# Refining a nanobody against a DUF1616 protein

The target is a DUF1616 domain-containing protein from *Haloquadratum walsbyi*, possibly just one of its domains. Its binding site consists of beta strands and neighboring loops.

Target sequence: MLLAAIMSTGYLAMNPGLTTAAHSEFFIDPAEPQTNTTTTASYPDRLQPNATTNVTLGIGNHEHQSFSYRITVVWNETTTQSHQLRLADNETRLYPVQLEAPSEPARYRVQFQLYKQNETNPALQTRLFIRVNETATTPR

Starting nanobody sequence: EVQLVESGGGQVETGGSLRLSCQASGSTSDINQMAWFRQRPGKEREFVATINTDYDSTTYGSSVKGRFTISRDNAKSTVYLQMNSLKPEDTAVYYCYALSDNGFSWGQGTQVTVSS

Co-folded model of the target and the binder:
Amino acid sequence: MLLAAIMSTGYLAMNPGLTTAAHSEFFIDPAEPQTNTTTTASYPDRLQPNATTNVTLGIGNHEHQSFSYRITVVWNETTTQSHQLRLADNETRLYPVQLEAPSEPARYRVQFQLYKQNETNPALQTRLFIRVNETATTPR
Amino acid sequence: EVQLVESGGGQVETGGSLRLSCQASGSTSDINQMAWFRQRPGKEREFVATINTDYDSTTYGSSVKGRFTISRDNAKSTVYLQMNSLKPEDTAVYYCYALSDNGFSWGQGTQVTVSS
């Protein structure tokens, strides 16, 4: 009893994350734009109509158990994708999502929403803004 | 546009501590995420820590969890990385990153060197 208490205290001092409140984490990971360039990454803030790009999302599970997540991709108010994931406790996963720009030119808010288990409201969300250009070119 | 300036790097002995700062300027009210990345010699840039500024939700890379803490001030224009129990393998250039409604921004980096 006494030795176990001493070891538990020392263990927590060495590993303070074991006592943290249950939570989940959600973020956009910066992308590398090319394989033959250095390390600078930036998602484009402009796309041509119907063009594709990839966005990598980071998800962290600190719920003290294996956990299921659903990720939705929402352009303005329209949900275009739904993804399901299962993560082990203390796992952080980088999850690539392909975005396809709509055909209509506009500035879109692209919202990523993370749902825990069977919850009906998102627990976390993050966003990008992307301008879909008109078909006539406007180079910068 | 968001501009980022890192500071607080330097040399420290194994087991020591440093606090990095990243000050954002420009269109800072639209920032929704700030983060720290690092590039160790001969390695690709790796994730260190991030904070979602809407929720103050934080995430850490496995190699720094429990030793590093990301935080920000109430004005949401400065983010910090408190680095404790530093090891030689923490030697790297540390980069600040911000995601805003107008895109991504990176700082130029600050060198951290941990000597044995």

All structures and outcomes here are computed rather than measured, so they may be mistaken.

In the starting model, the nanobody's binding loops (CDR1, CDR2 and CDR3) and part of its framework cover the target's nonpolar F27, I28, P30 and L124, and make polar contacts with the target's E25, R107 and R127. Below, residues belong to the nanobody unless assigned to the target. Each variant is built from and compared with the incumbent, the best design so far.

## 1. Y97->R

The Y97->R variant is predicted to be a far worse binder than the starting design, which remains the incumbent. Y97, at the base of CDR3, rests against target P30. With arginine there, no reliable binding pose emerges. A long, positively charged side chain may be hard to accommodate beside the nonpolar proline ring.

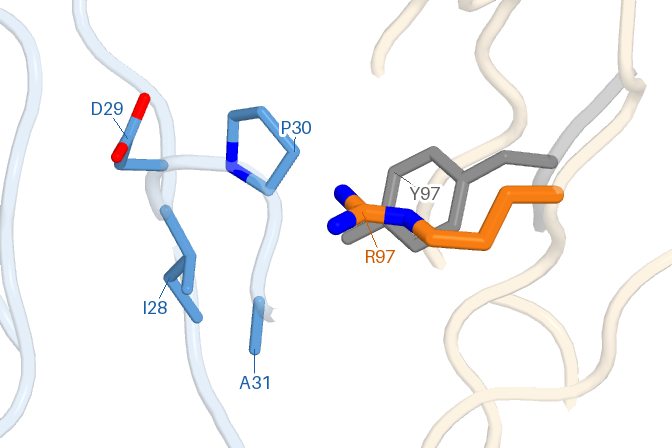
Y97->R near target I28, D29, P30 and A31, with the old side chain gray, the new one orange and target residues blue. The close-ups each come from a single predicted structure, whose polar contacts are dashed; some don't hold up in repeat predictions, and the text doesn't count them.

## 2. Y55->K + T58->R + L99->Q

Y55->K + T58->R + L99->Q is a large loss for predicted binding and is discarded. In the incumbent's CDR2, Y55 lies against target L124 and hydrogen-bonds to target Q125, while T58 grazes target E25. L99 in CDR3 covers target I28 and L128. The variant cannot be placed with confidence. Putting polar groups against nonpolar surface is a plausible cause, but no swap is isolated.

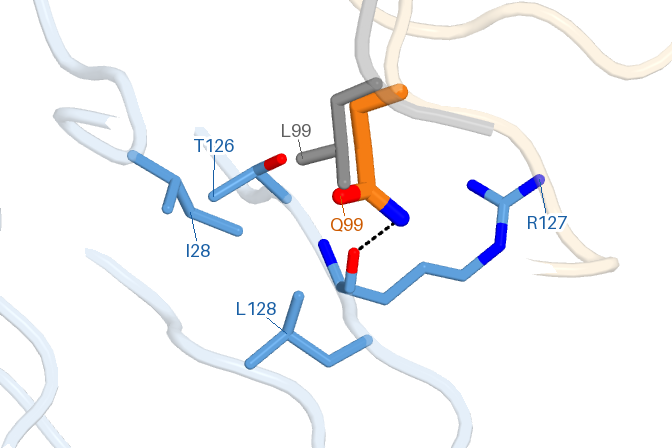
L99->Q beside target I28, T126, R127 and L128.

## 3. S57->I

In the model, S57->I looks like an improvement, and it becomes the incumbent. The small CDR2 serine only brushes target S24, E25 and L124, whereas isoleucine settles against the latter two. Its larger hydrocarbon side chain probably buries more surface, outweighing the packing that Y55 loses with target Q125.

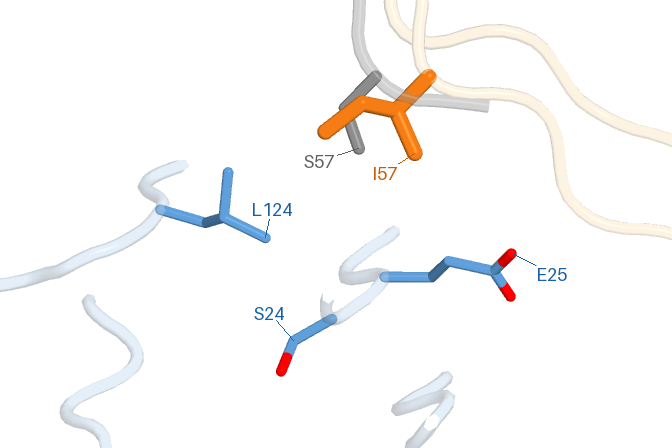
S57->I with target S24, E25 and L124.

## 4. D30->G + D54->E + L99->S

The computed effect of D30->G + D54->E + L99->S on binding is strongly unfavorable, so the incumbent stands. Beforehand, D30 in CDR1 scarcely reaches target R127, D54 in CDR2 forms a salt bridge with that arginine, and L99 contacts target I28. The variant has no dependable pose. Serine may be too small and polar to replace leucine, although the other swaps could contribute.

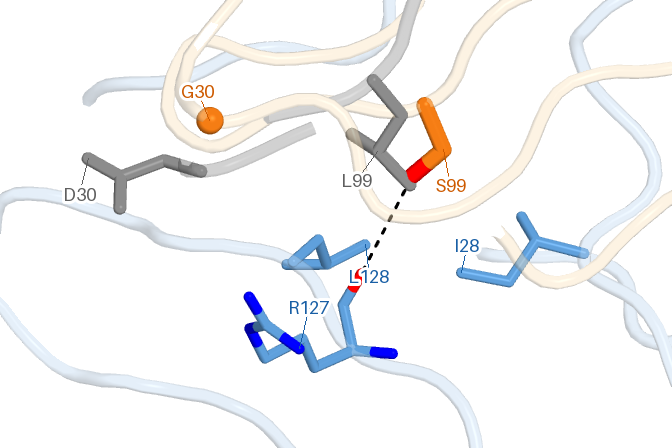
L99->S and D30->G with target I28, R127 and L128.

## 5. Y55->L

Against this target, Y55->L is expected to bind far worse than the incumbent and is dropped. Tyrosine leans on target L124, and with leucine the model finds no convincing complex. Hydrophobicity alone therefore seems insufficient here: a flat ring, a polar group or both may matter.

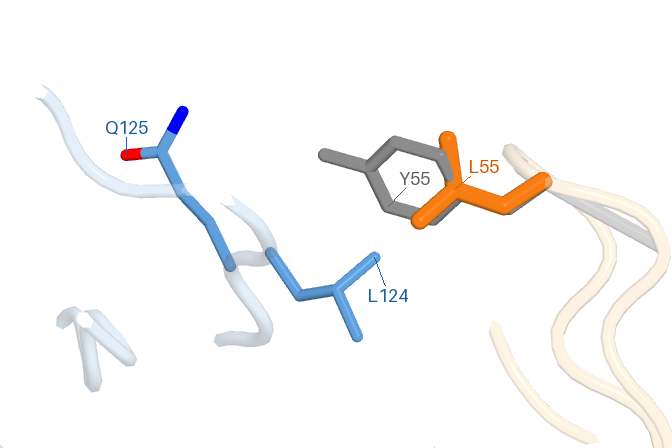
Y55->L laid onto the earlier design's pose, beside target L124 and Q125.

## 6. D54->E + T58->E

D54->E + T58->E is a predicted loss for binding, and neither swap is kept. E54 preserves the salt bridge to target R127, while position 58 gives up its faint contact with target E25. Repulsion between E58 and that glutamate is possible, but the extra length at position 54 could also be responsible.

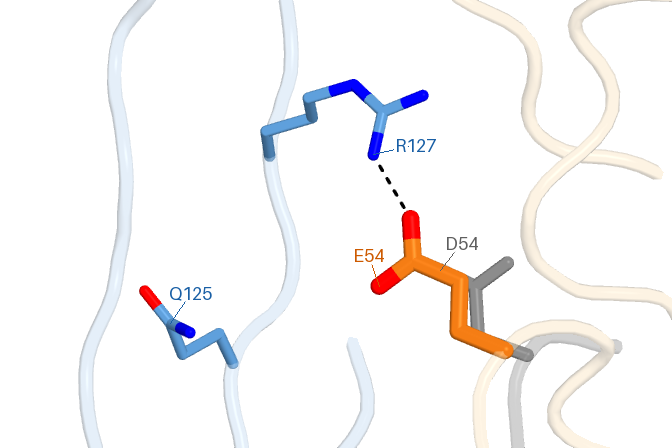
D54->E with target Q125 and R127.

## 7. N102->D + F104->V

N102->D + F104->V looks like a wash in the prediction, leaving the incumbent in place. In CDR3, D102 turns a marginal contact with target R107 into a salt bridge, and V104 meets target Y43 as phenylalanine did. The smaller side chain may offset the new charge pair, or the pair may be worth little once the cost of displacing water is paid.

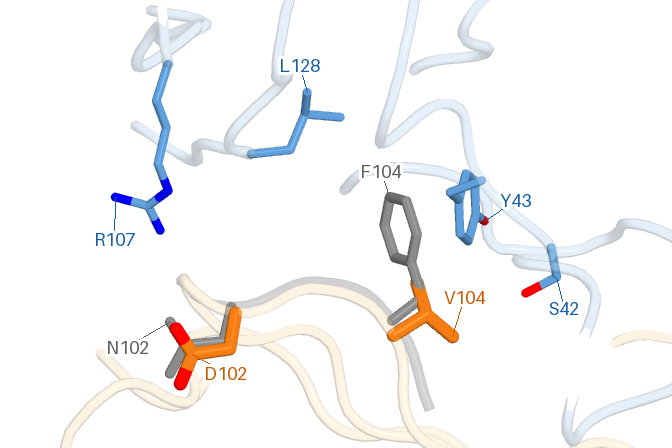
F104->V and N102->D among target S42, Y43, R107 and L128.

## 8. N32->S + Y55->I + I57->Y

For N32->S + Y55->I + I57->Y, the modelled effect on binding is highly unfavorable, and the variant is set aside. In the incumbent, N32 in CDR1 lightly touches target T126 and R127, Y55 and I57 share target L124, and I57 also meets target E25. No trustworthy pose survives the swaps. Removing the ring at 55 echoes variant 5, and tyrosine may crowd position 57, but these effects cannot be separated.

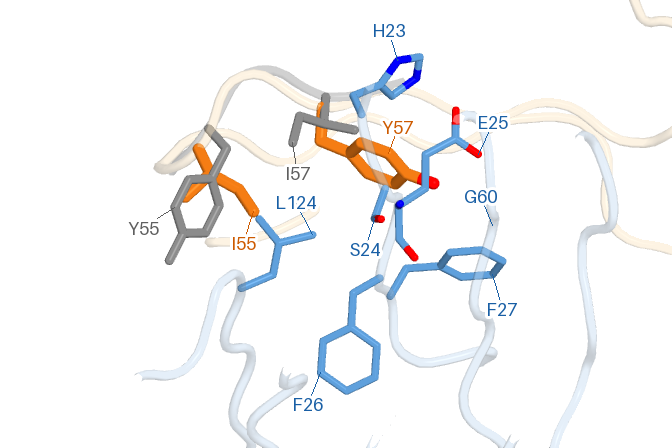
I57->Y and Y55->I laid onto the earlier design's pose, near target S24, E25, F27 and L124.

## 9. T50->V + Y55->H

The T50->V + Y55->H variant is predicted to bind better than the incumbent and replaces it. In CDR2, V50 keeps threonine's contact with target F27, and H55 keeps tyrosine's with target L124. Elsewhere, N32 gains a hydrogen bond to the backbone of target R127 and Q33 gains packing against target F27 and I28, while D54 loses its salt bridge.

Valine exchanges a hydroxyl for a methyl, which should suit a phenylalanine neighbor, and histidine retains a flat ring with polar atoms. Either swap could supply the gain.

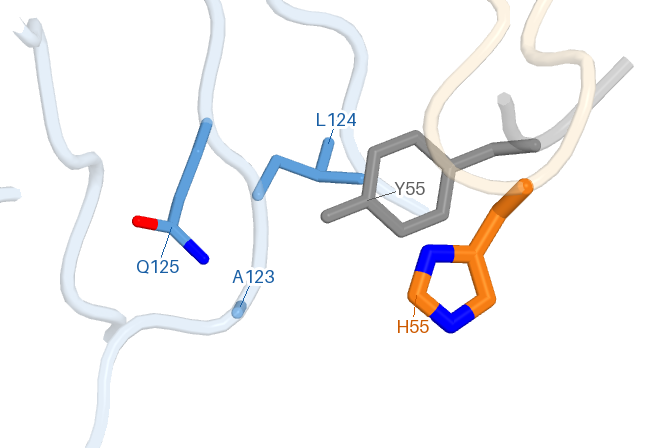
Y55->H beside target A123, L124 and Q125.

## 10. T59->I

T59->I is a heavy loss for computed binding, so threonine stays. This CDR2 residue lies against target E25 and F27 and hydrogen-bonds to the glutamate. Isoleucine yields no credible pose. It is branched like threonine but lacks the hydroxyl, suggesting that the hydrogen bond matters, though added bulk may also hurt.

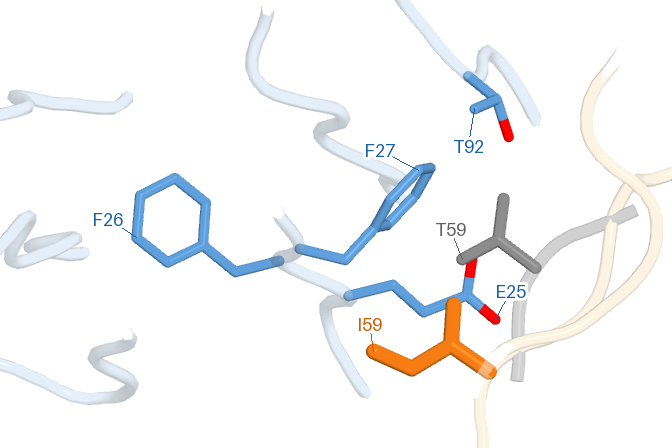
T59->I with target E25, F26, F27 and T92.

## 11. N32->D + D101->A

As modelled, N32->D + D101->A looks like a long step backward and is not retained. N32 hydrogen-bonds to target T126 and the backbone of target R127. D101 in CDR3 forms a salt bridge with that arginine, touches target F129 and makes a backbone hydrogen bond to target R107.

The variant adopts a different pose, in which D32 pairs with target R127 and A101 only skims the surface. A relocated salt bridge apparently cannot replace the original network.

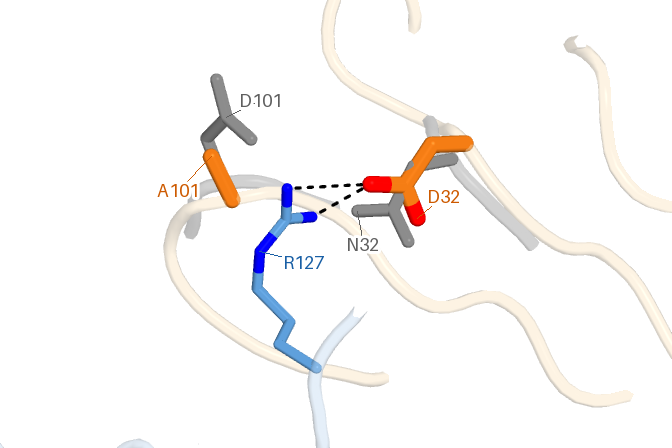
D101->A and N32->D around target R127, with the old binder laid onto the new pose.

## 12. D30->Q + Y97->D

The predicted effect of D30->Q + Y97->D on binding is favorable, and both swaps enter the incumbent. Q30, like the aspartate before it, hardly touches target R127. D97 retains only a trace of tyrosine's contact with target P30, and Q33 loses its packing with target F27. These contacts do not explain the gain. They do suggest that variant 1 suffers from adding arginine more than from losing tyrosine.

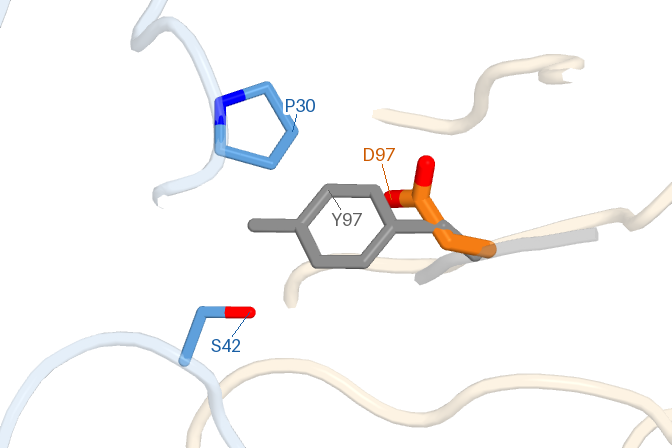
Y97->D near target P30 and S42.

## 13. D54->E

With D54->E alone, the nanobody is expected to be a far worse binder, and the incumbent holds. D54 now sits against target L124 and hydrogen-bonds to the backbone of target Q125. Glutamate still bonds to target Q125, but the pose shifts and I57 loses its packing with target L124. In this version of the loop, the extra methylene seems to disturb the fit.

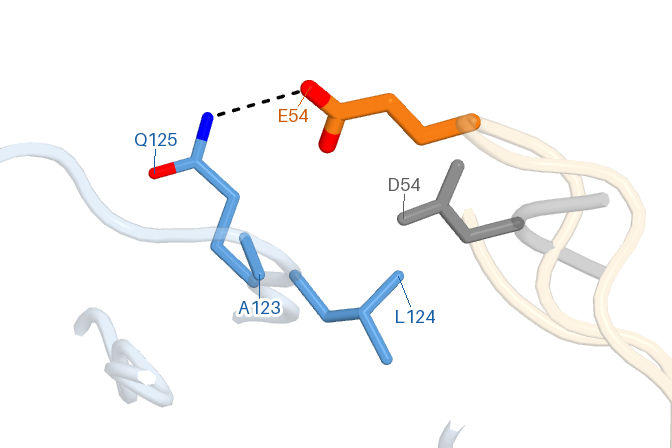
D54->E beside target A123, L124 and Q125.

## 14. Q33->I

Q33->I is a major loss for predicted binding and is rejected. Q33 in CDR1 rests on target I28 and hydrogen-bonds to its backbone. The variant has no well-defined pose. Isoleucine's side chain cannot form such a bond, so it may leave a polar backbone group covered without a partner.

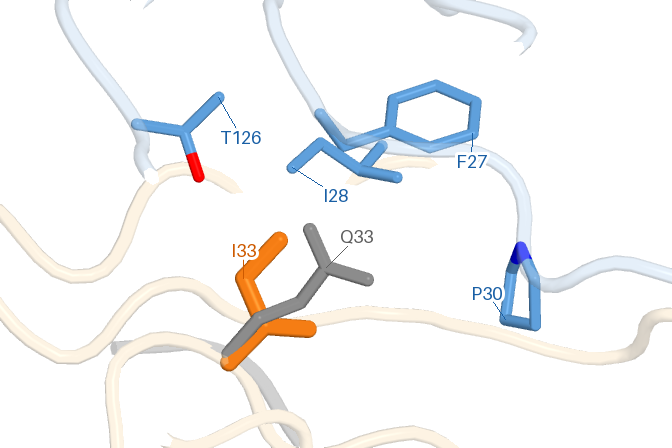
Q33->I laid onto the earlier design's pose, near target F27, I28, P30 and T126.

## 15. Q33->A + L99->I + F104->L

Q33->A + L99->I + F104->L looks like a severe setback in the model, so the incumbent is unchanged. The original residues all converge on target I28, and F104 also reaches target P30 and Y43. The variant's placement is uncertain. Loss of the glutamine's hydrogen bond would agree with variant 14, although reshaping the hydrophobic side chains may add to the cost.

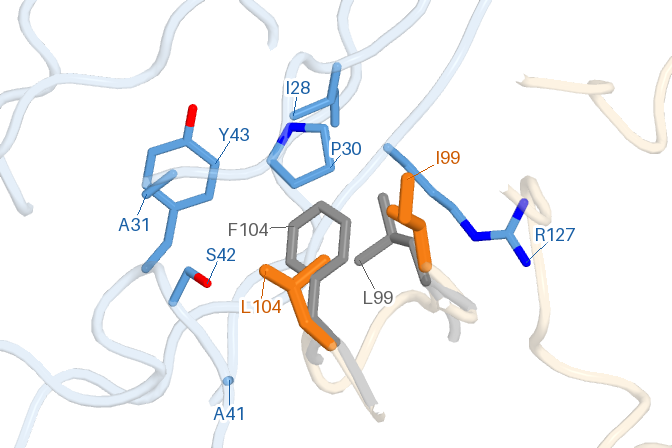
F104->L and L99->I laid onto the earlier design's pose, near target I28, P30, S42 and Y43.

## 16. T53->L + D54->E + T58->A

The computed effect of T53->L + D54->E + T58->A on binding is favorable, making this CDR2 variant the incumbent. Position 53 makes no lasting target contact before or after, and position 58 still only grazes target E25. E54 trades aspartate's contacts for packing against target Q125 and a salt bridge with target R127, while H55 takes up a hydrogen bond to the backbone of target Q125.

Since D54->E alone fares badly, the accompanying swaps probably help the loop accommodate glutamate. The salt bridge is unlikely to be the whole explanation, because variant 6 has it too.

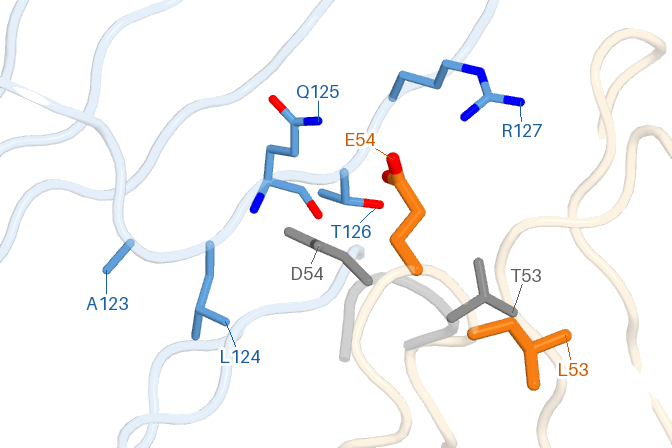
D54->E and T53->L beside the target strand from A123 to R127.

## The final design and what the target wants

Variant 16 is the best overall and is predicted to bind far better than the start, with a confidently modelled interface. It carries D30->Q + T50->V + T53->L + D54->E + Y55->H + S57->I + T58->A + Y97->D.

Final sequence: EVQLVESGGGQVETGGSLRLSCQASGSTSQINQMAWFRQRPGKEREFVAVINLEHDIATYGSSVKGRFTISRDNAKSTVYLQMNSLKPEDTAVYYCDALSDNGFSWGQGTQVTVSS

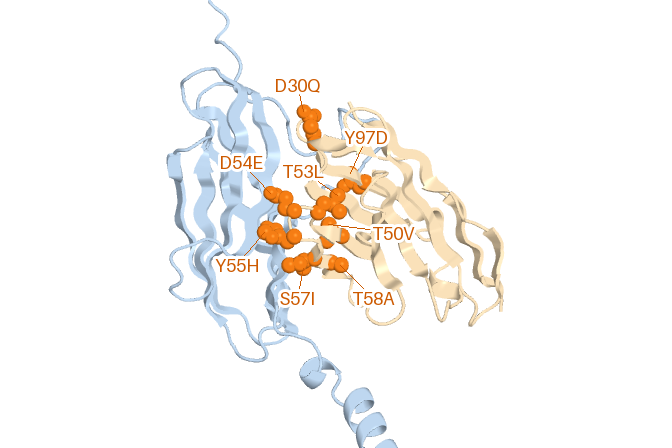
The whole final complex, with the target pale blue, the binder pale orange and side chains that differ from the start as orange spheres.

The predictions favor nonpolar side chains over the target's hydrophobic patches: I57 on target L124, V50 on target F27, and L99 and F104 around target I28. Of these, only I57 is shown to help on its own. Position 55 appears to prefer a ring with polar character, such as histidine or tyrosine.

They also favor keeping well-placed polar groups: the Q33 amide at the backbone of target I28, the T59 hydroxyl at target E25, and N32 and D101 around target R127. N52, never varied, bonds to the backbone of target F26 and Q125.

The swaps to avoid, by these predictions, are arginine at 97, an aliphatic residue at 55, and isoleucine at 33 or 59. Polar replacements for L99 are suspect, though tried only in combination, and glutamate at 54 is favored only in the company of L53 and A58.